# A nanobody against a Natronoarchaeaceae thioredoxin

The surface this nanobody covers is mostly loops, which present a tryptophan, an arginine and several aliphatic side chains, with helices and a strand also contributing. It belongs to a thiol-disulfide isomerase or thioredoxin from Natronoarchaeaceae. Every structure here is computed rather than measured, so read each binding effect as a prediction.

Target sequence: MTVTLKDFYADWCGPCKTQDPILEEIEEEWEDRFDLEKVNVDEQQDIANEYQVRSLPTLIVENEDGIVERFVGVTQREDIEDALESAGA

Starting nanobody: QVQLVESGGGLVQAGGSLRLSCAASESIISTYAIGWFRQAPGPEREFVATIRGGSGTTYYRNSVKGRFTISRDNAKNTVYLQMNNMKPEDTAVYYCAADRDGIALLPLGFDYWGQGTQVTVSS

A model of the two together, with the target as the first chain:
Amino acid sequence: MTVTLKDFYADWCGPCKTQDPILEEIEEEWEDRFDLEKVNVDEQQDIANEYQVRSLPTLIVENEDGIVERFVGVTQREDIEDALESAGA
Amino acid sequence: QVQLVESGGGLVQAGGSLRLSCAASESIISTYAIGWFRQAPGPEREFVATIRGGSGTTYYRNSVKGRFTISRDNAKNTVYLQMNNMKPEDTAVYYCAADRDGIALLPLGFDYWGQGTQVTVSS
């Protein structure tokens, strides 16, 4: 399974900056077990619309079968890691 | 049903100021998130500013920070967008929008939309 974590953010989004270090720690520990895709909603509005992102930050864990989990707001490491495992990472 | 009516648009020279108003048909301004979006030629509405329900936390697109101010007047059930030091790239139809949940930041999260008001900034 190819597992992707999409991080929807904007430069003006304060809570998104709180989310960043949590994602960096997971990425360092998990390495190539999943792909981190950062999506700037001001530059890639079509992708944000495709995933029906309504607020920020929004995290979406997906695999080849589709969306496994969606989180709105600052999300803690444990919840993100559980979703990555559920997606097959 | 919630209805939103924008007003205050028009023609302004670069460097000038306008104030947009968004009047709501119901007493929602303190609890709904209210946002301003704009549409220049193209298919998508661009985020400009939002004020969250409850807290009143404000968010601004980086290109308007320091020039635009969103505010609310609960007694008048109205949200304002004060636009200062305007630039030609601010030219657009401006829409106000409301989210019952109080948390939306992106267009798909807003349930109610006004008709739009044209703002034109001449060079």

Numbering is sequential along each chain, with no antibody scheme. The binder's CDR3 loop supplies most of the starting interface. Its L105 lies against target W12 and L56, and its L106 against target V41, V53, R54 and L56. Both form backbone hydrogen bonds with target R54, whose side chain makes salt bridges with binder D99 and D101. Each variant is built on, and compared with, the incumbent: the best design so far.

## Y59->W + L105->P

Problem: Is this variant worth pursuing for binding?

Solution: No, it is predicted to bind far worse. Binder Y59, in CDR2, and L105 both rest on target W12, whereas the variant has no reliable placement. Proline lacks an amide hydrogen and may disrupt backbone pairing with target R54.

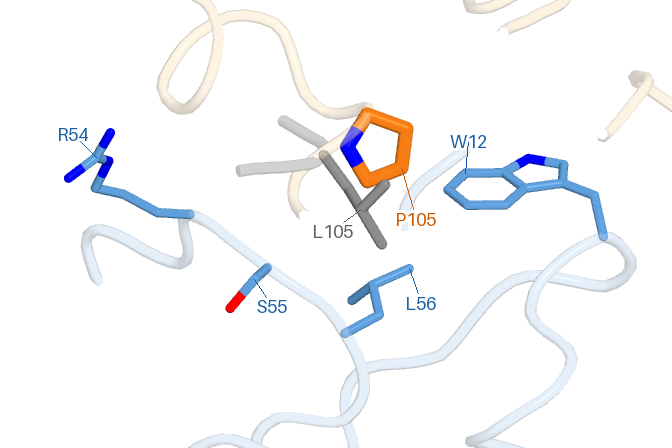
L105->P beside target W12, R54 and L56, with the old side chain gray, the new one orange and target residues blue. These views use one predicted model apiece and draw its polar contacts as dashes; some don't hold up in repeat predictions, and the text doesn't count them.

## R52->F + D101->S + L108->R

Problem: Would these mutations strengthen the binder's grip?

Solution: No, predicted binding stays roughly where it was, and the incumbent stands. Binder F52 loses a faint contact with target S55 and L56, S101 gives up the salt bridge to target R54, and R108 keeps target N49 but loses Q52. That bridge may be dispensable, unless the other mutations compensate.

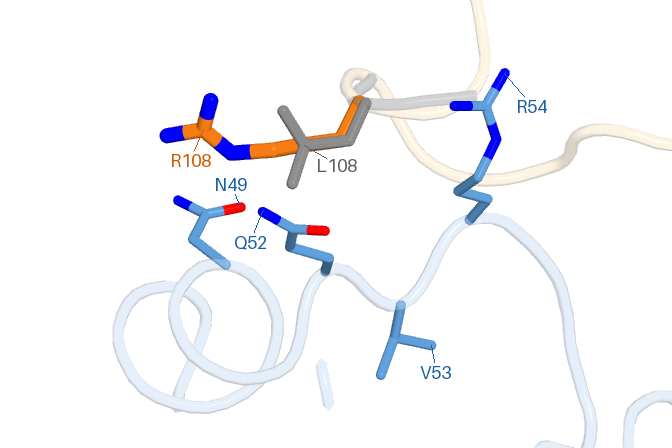
L108->R near target N49 and Q52.

## L108->H + G109->Q

Problem: Does this pair leave binding intact?

Solution: No, it severely impairs modeled binding. Binder L108 originally meets target N49 and Q52 while G109 grazes R54; the new contacts are uncertain. Glutamine may crowd a spot suited to glycine.

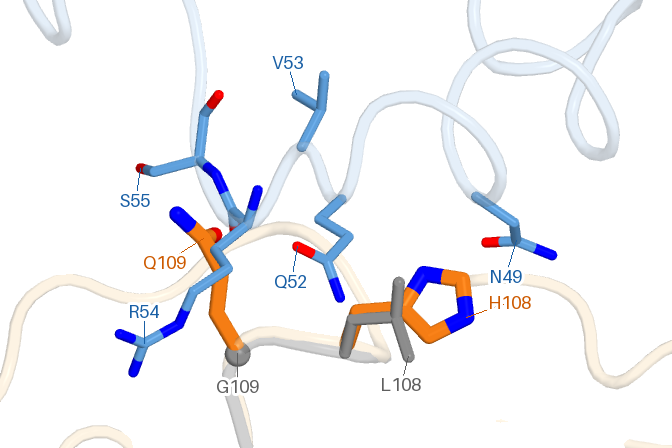
L108->H + G109->Q laid onto the incumbent's pose, near target N49, Q52 and R54.

## A104->F + L105->I

Problem: Is this variant worth taking further?

Solution: No, computed binding is much weaker, with no dependable pose. Binder A104 only brushes target R54 and S55, and a ring may not fit there. Isoleucine, branching nearer the backbone, could also disturb L105's fit against target W12 and L56.

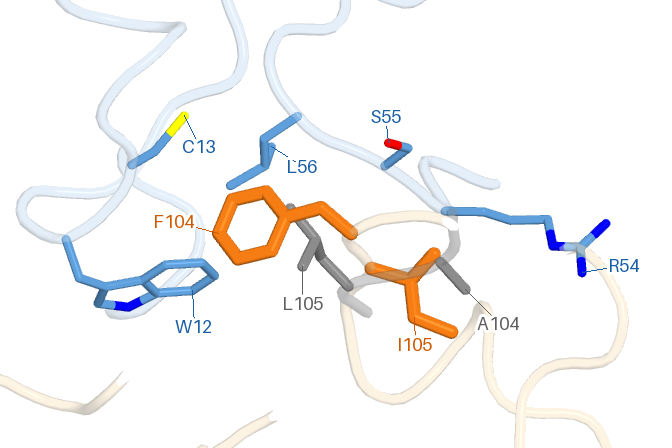
A104->F + L105->I beside target W12, R54 and S55.

## L105->F + L106->Y

Problem: Would two aromatic rings tighten the grip?

Solution: No, the predicted grip weakens greatly. The model cannot place this variant reliably. The leucines' hydrophobic patch, including target V41, V53 and L56, may not accommodate larger, flat side chains.

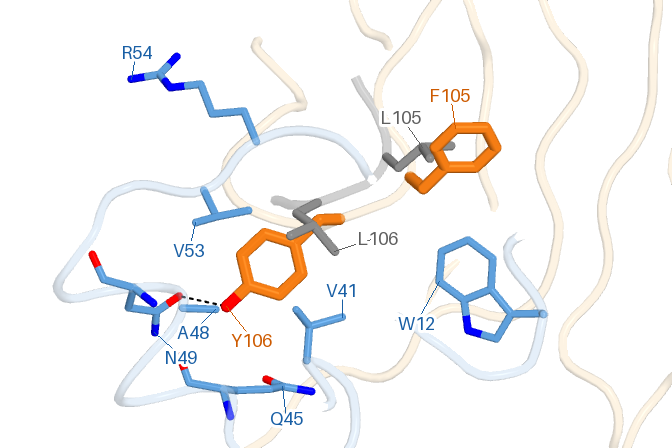
L105->F + L106->Y among target W12, V41, V53 and R54.

## L105->Y + L108->G

Problem: Is binding preserved with this pair?

Solution: No, it is predicted to suffer badly, and the pose becomes uncertain. Tyrosine adds bulk and a hydroxyl where leucine meets target W12 and L56, while glycine removes the side chain covering target N49 and Q52. Either could be responsible.

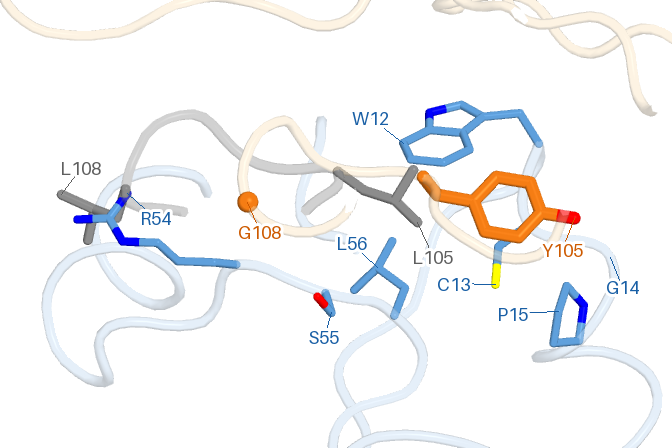
L105->Y + L108->G with target W12, P15 and L56.

## A104->G + L108->V + G109->N

Problem: Does this combination merit pursuing?

Solution: No, it is expected to bind far worse. The original residues border target N49, Q52, R54 and S55, but their replacements cannot be located with confidence. Adding one glycine and removing another may alter CDR3's preferred shape.

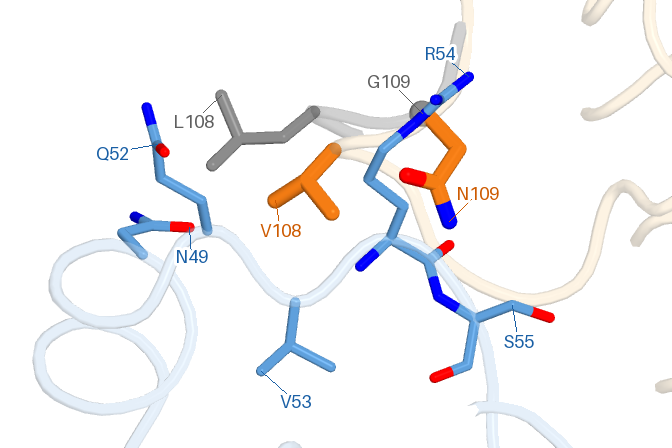
L108->V + G109->N laid onto the incumbent's pose, near target Q52 and R54.

## A104->L + L105->Y + L108->T

Problem: Would these mutations give a firmer hold?

Solution: No, the modeled hold is far weaker, without a trustworthy pose. Binder positions 104 and 105 grow beside target R54, and a smaller, polar residue replaces the leucine on target N49 and Q52. Their effects cannot be separated.

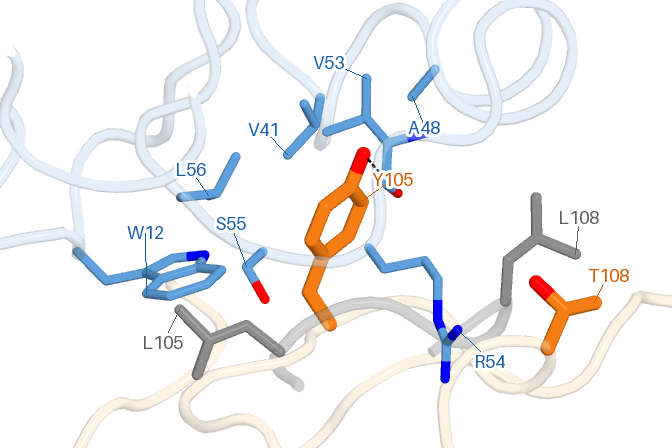
L105->Y + L108->T with target W12, V53 and R54.

## Y59->I + L105->I + L106->F

Problem: Do these hydrophobic replacements leave binding intact?

Solution: No, predicted binding falls steeply, and no clear arrangement emerges. The original side chains together cover target W12, V41, V53 and L56, so this patch seems to need a particular shape as well as hydrophobicity.

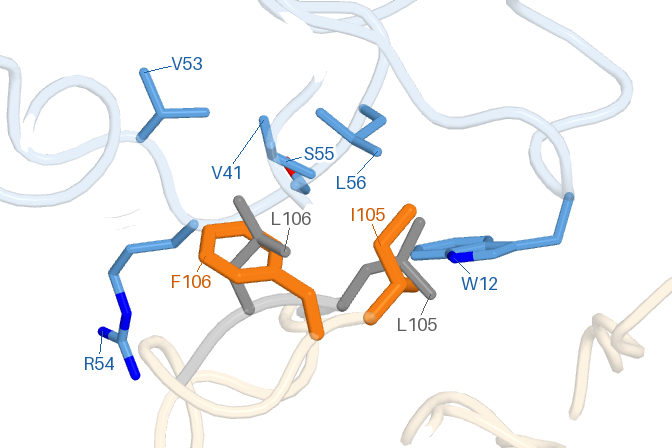
L105->I + L106->F among target W12, V41 and L56.

## Y59->K + L105->F + L108->P

Problem: Is this variant one to pursue?

Solution: No, it is computed to bind much worse, and its contacts are unresolved. Lysine puts charge where a ring meets target W12, phenylalanine enlarges another W12 partner, and proline constrains CDR3. The starting design remains the incumbent.

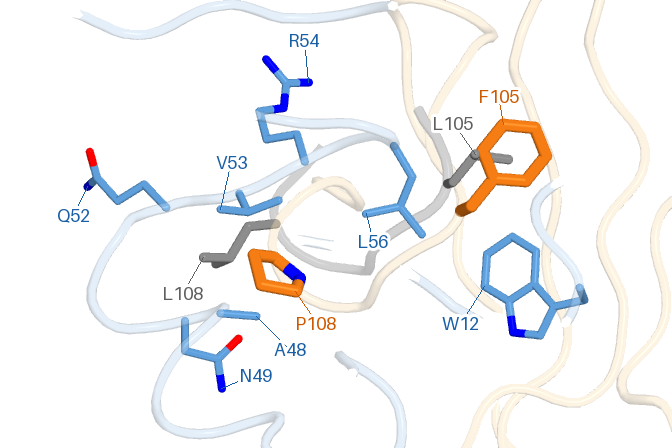
L105->F + L108->P near target W12, N49 and Q52.

## Y59->F

Problem: Would Y59->F strengthen how the binder grips the target?

Solution: Yes, it strengthens predicted binding. Binder F59 keeps the contact with target W12 and adds P15. Dropping the hydroxyl plausibly lets the ring settle against both nonpolar side chains. This variant becomes the incumbent.

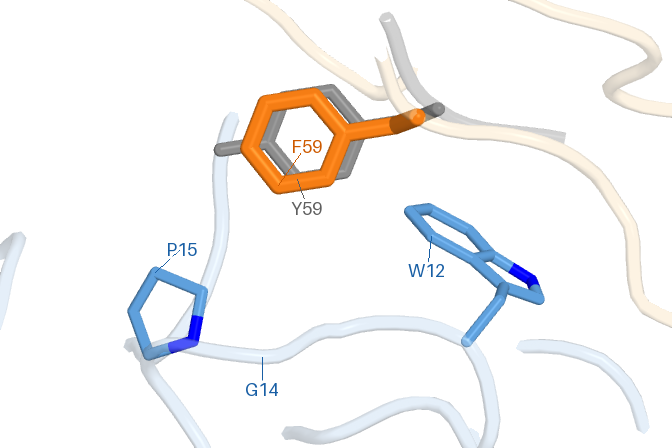
Y59->F beside target W12, G14 and P15.

## S55->G + I103->W + L108->V

Problem: Does this combination preserve binding?

Solution: Yes, and it is predicted to improve it. Binder W103 retains isoleucine's backbone hydrogen bond to target S55 and spreads its broad ring over R54, S55 and V72. Binder V108 keeps target Q52 and trades N49 for R54. The starting salt bridges from binder D99 and D101 to target R54, missing in the incumbent, return. The binder's own position 55 makes no lasting contact either way. The tryptophan is a plausible contributor, but is not tested alone. All three mutations carry forward.

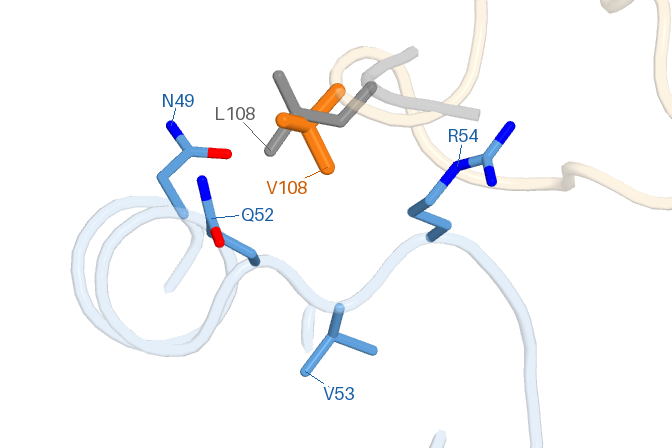
L108->V near target N49, Q52 and R54.

## T31->G + R52->L

Problem: Is this pair worth pursuing for binding?

Solution: Yes, the variant is predicted to bind better and becomes the incumbent. Binder position 31, in CDR1, has no steady contact before or after, and L52 loses the hydrogen bond that R52 makes to target S55 in the preceding design. The contacts do not explain the gain.

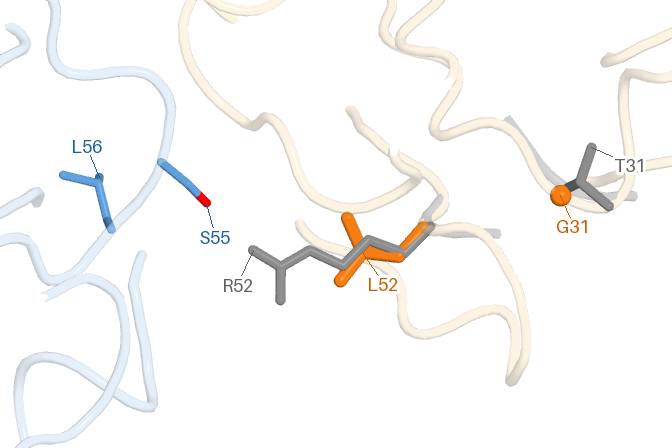
T31->G + R52->L with target S55 and L56.

## F59->L + G109->E

Problem: Would this pair firm up the grip?

Solution: No, the computed grip is far weaker and the pose unreliable. Leucine removes the ring lying on target W12 and P15. Glutamate might attract target R54, but could equally disturb the backbone hydrogen bond that binder G109 now makes to it.

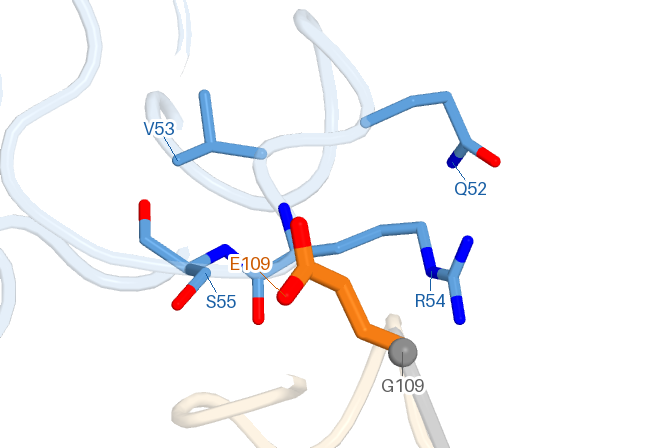
G109->E laid onto the incumbent's pose, near target Q52 and R54.

## W103->I + L105->F + V108->G

Problem: Do these mutations leave binding intact?

Solution: No, they greatly impair predicted binding, leaving no convincing placement. The binder gives up the ring on target V72 and the valine on Q52 and R54, while enlarging the side chain on W12 and L56. Any of these may contribute.

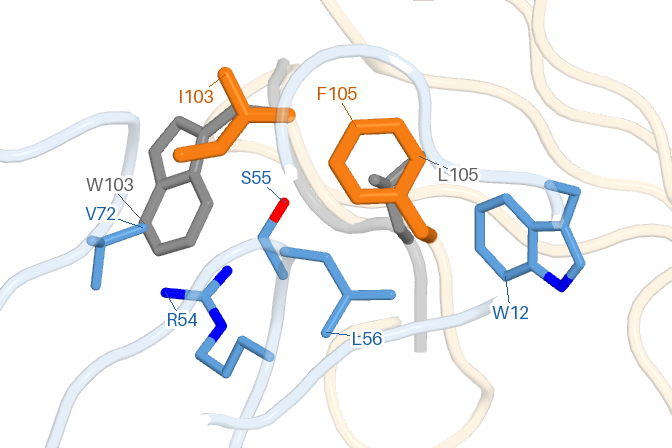
W103->I + L105->F among target W12, L56 and V72.

## A104->G

Problem: Is the A104->G variant worth pursuing?

Solution: No, it is predicted to bind far worse. Glycine, like alanine, only skims target R54 and S55, though binder framework residue R45 loses a backbone hydrogen bond to target Q45. Local contacts do not explain so large a drop; glycine's flexibility may loosen CDR3.

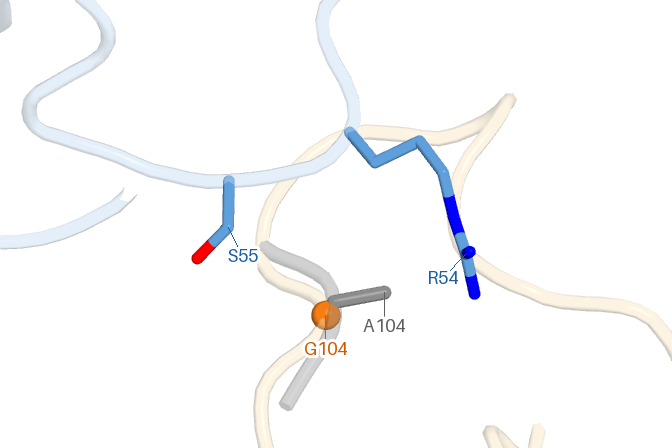
A104->G beside target R54 and S55.

## A104->H + V108->L

Problem: Would this pair strengthen the binder's hold?

Solution: No, it weakens the modeled hold, and the incumbent stays. Binder H104 now leans on target R54. Binder L108 keeps target Q52, regains N49 and exchanges packing on R54 for a backbone hydrogen bond, while binder L106 reaches target W12. However, target R54 loses both salt bridges and its packing with binder W103, which may outweigh those gains.

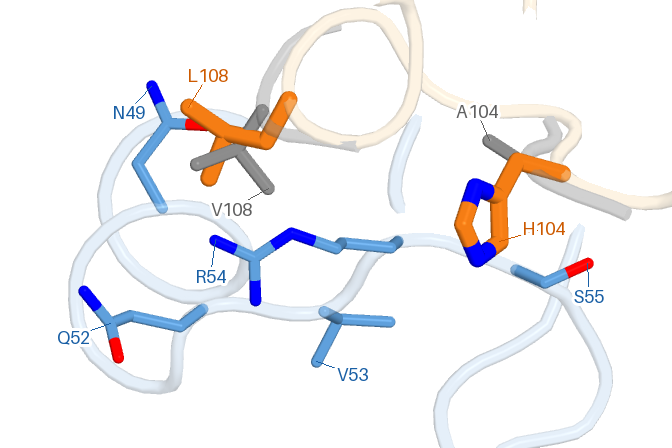
A104->H + V108->L near target N49, Q52 and R54.

## What this target wants from a binder

The best design carries T31->G + R52->L + S55->G + Y59->F + I103->W + L108->V. It has a confidently modeled interface and is predicted to bind far better than the start.

Final nanobody: QVQLVESGGGLVQAGGSLRLSCAASESIISGYAIGWFRQAPGPEREFVATILGGGGTTFYRNSVKGRFTISRDNAKNTVYLQMNNMKPEDTAVYYCAADRDGWALLPVGFDYWGQGTQVTVSS

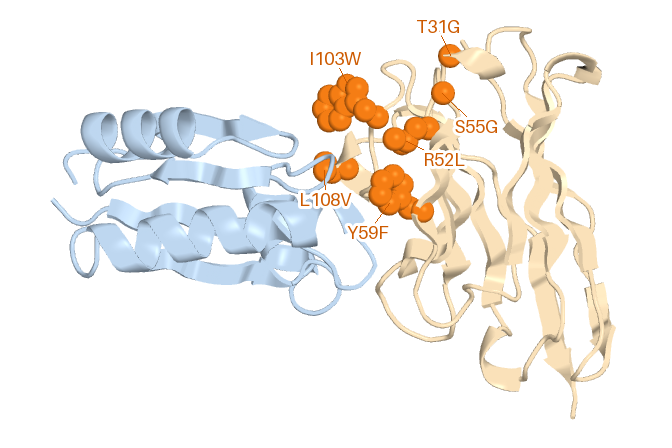
The final complex, with the target pale blue, the binder pale orange and side chains that differ from the start as orange spheres.

The predictions favor a CDR3 that pairs with the backbone of target R54 and sets leucines at binder 105 and 106 on the neighboring hydrophobic patch. They favor aromatic rings on either side: phenylalanine at binder 59 against target W12 and P15, and probably tryptophan at 103, reaching target V72. Valine suits binder 108, and aspartates at 99 and 101 complement the charge of target R54, although D101 may be replaceable.

The predictions also favor keeping alanine at binder 104, where glycine alone is very costly. Avoid replacing binder L105, L106 or G109: every variant that does so fares far worse, though always alongside other mutations. Above all, the modeled interface appears to reward preserving the loop's shape over adding bulk at its center.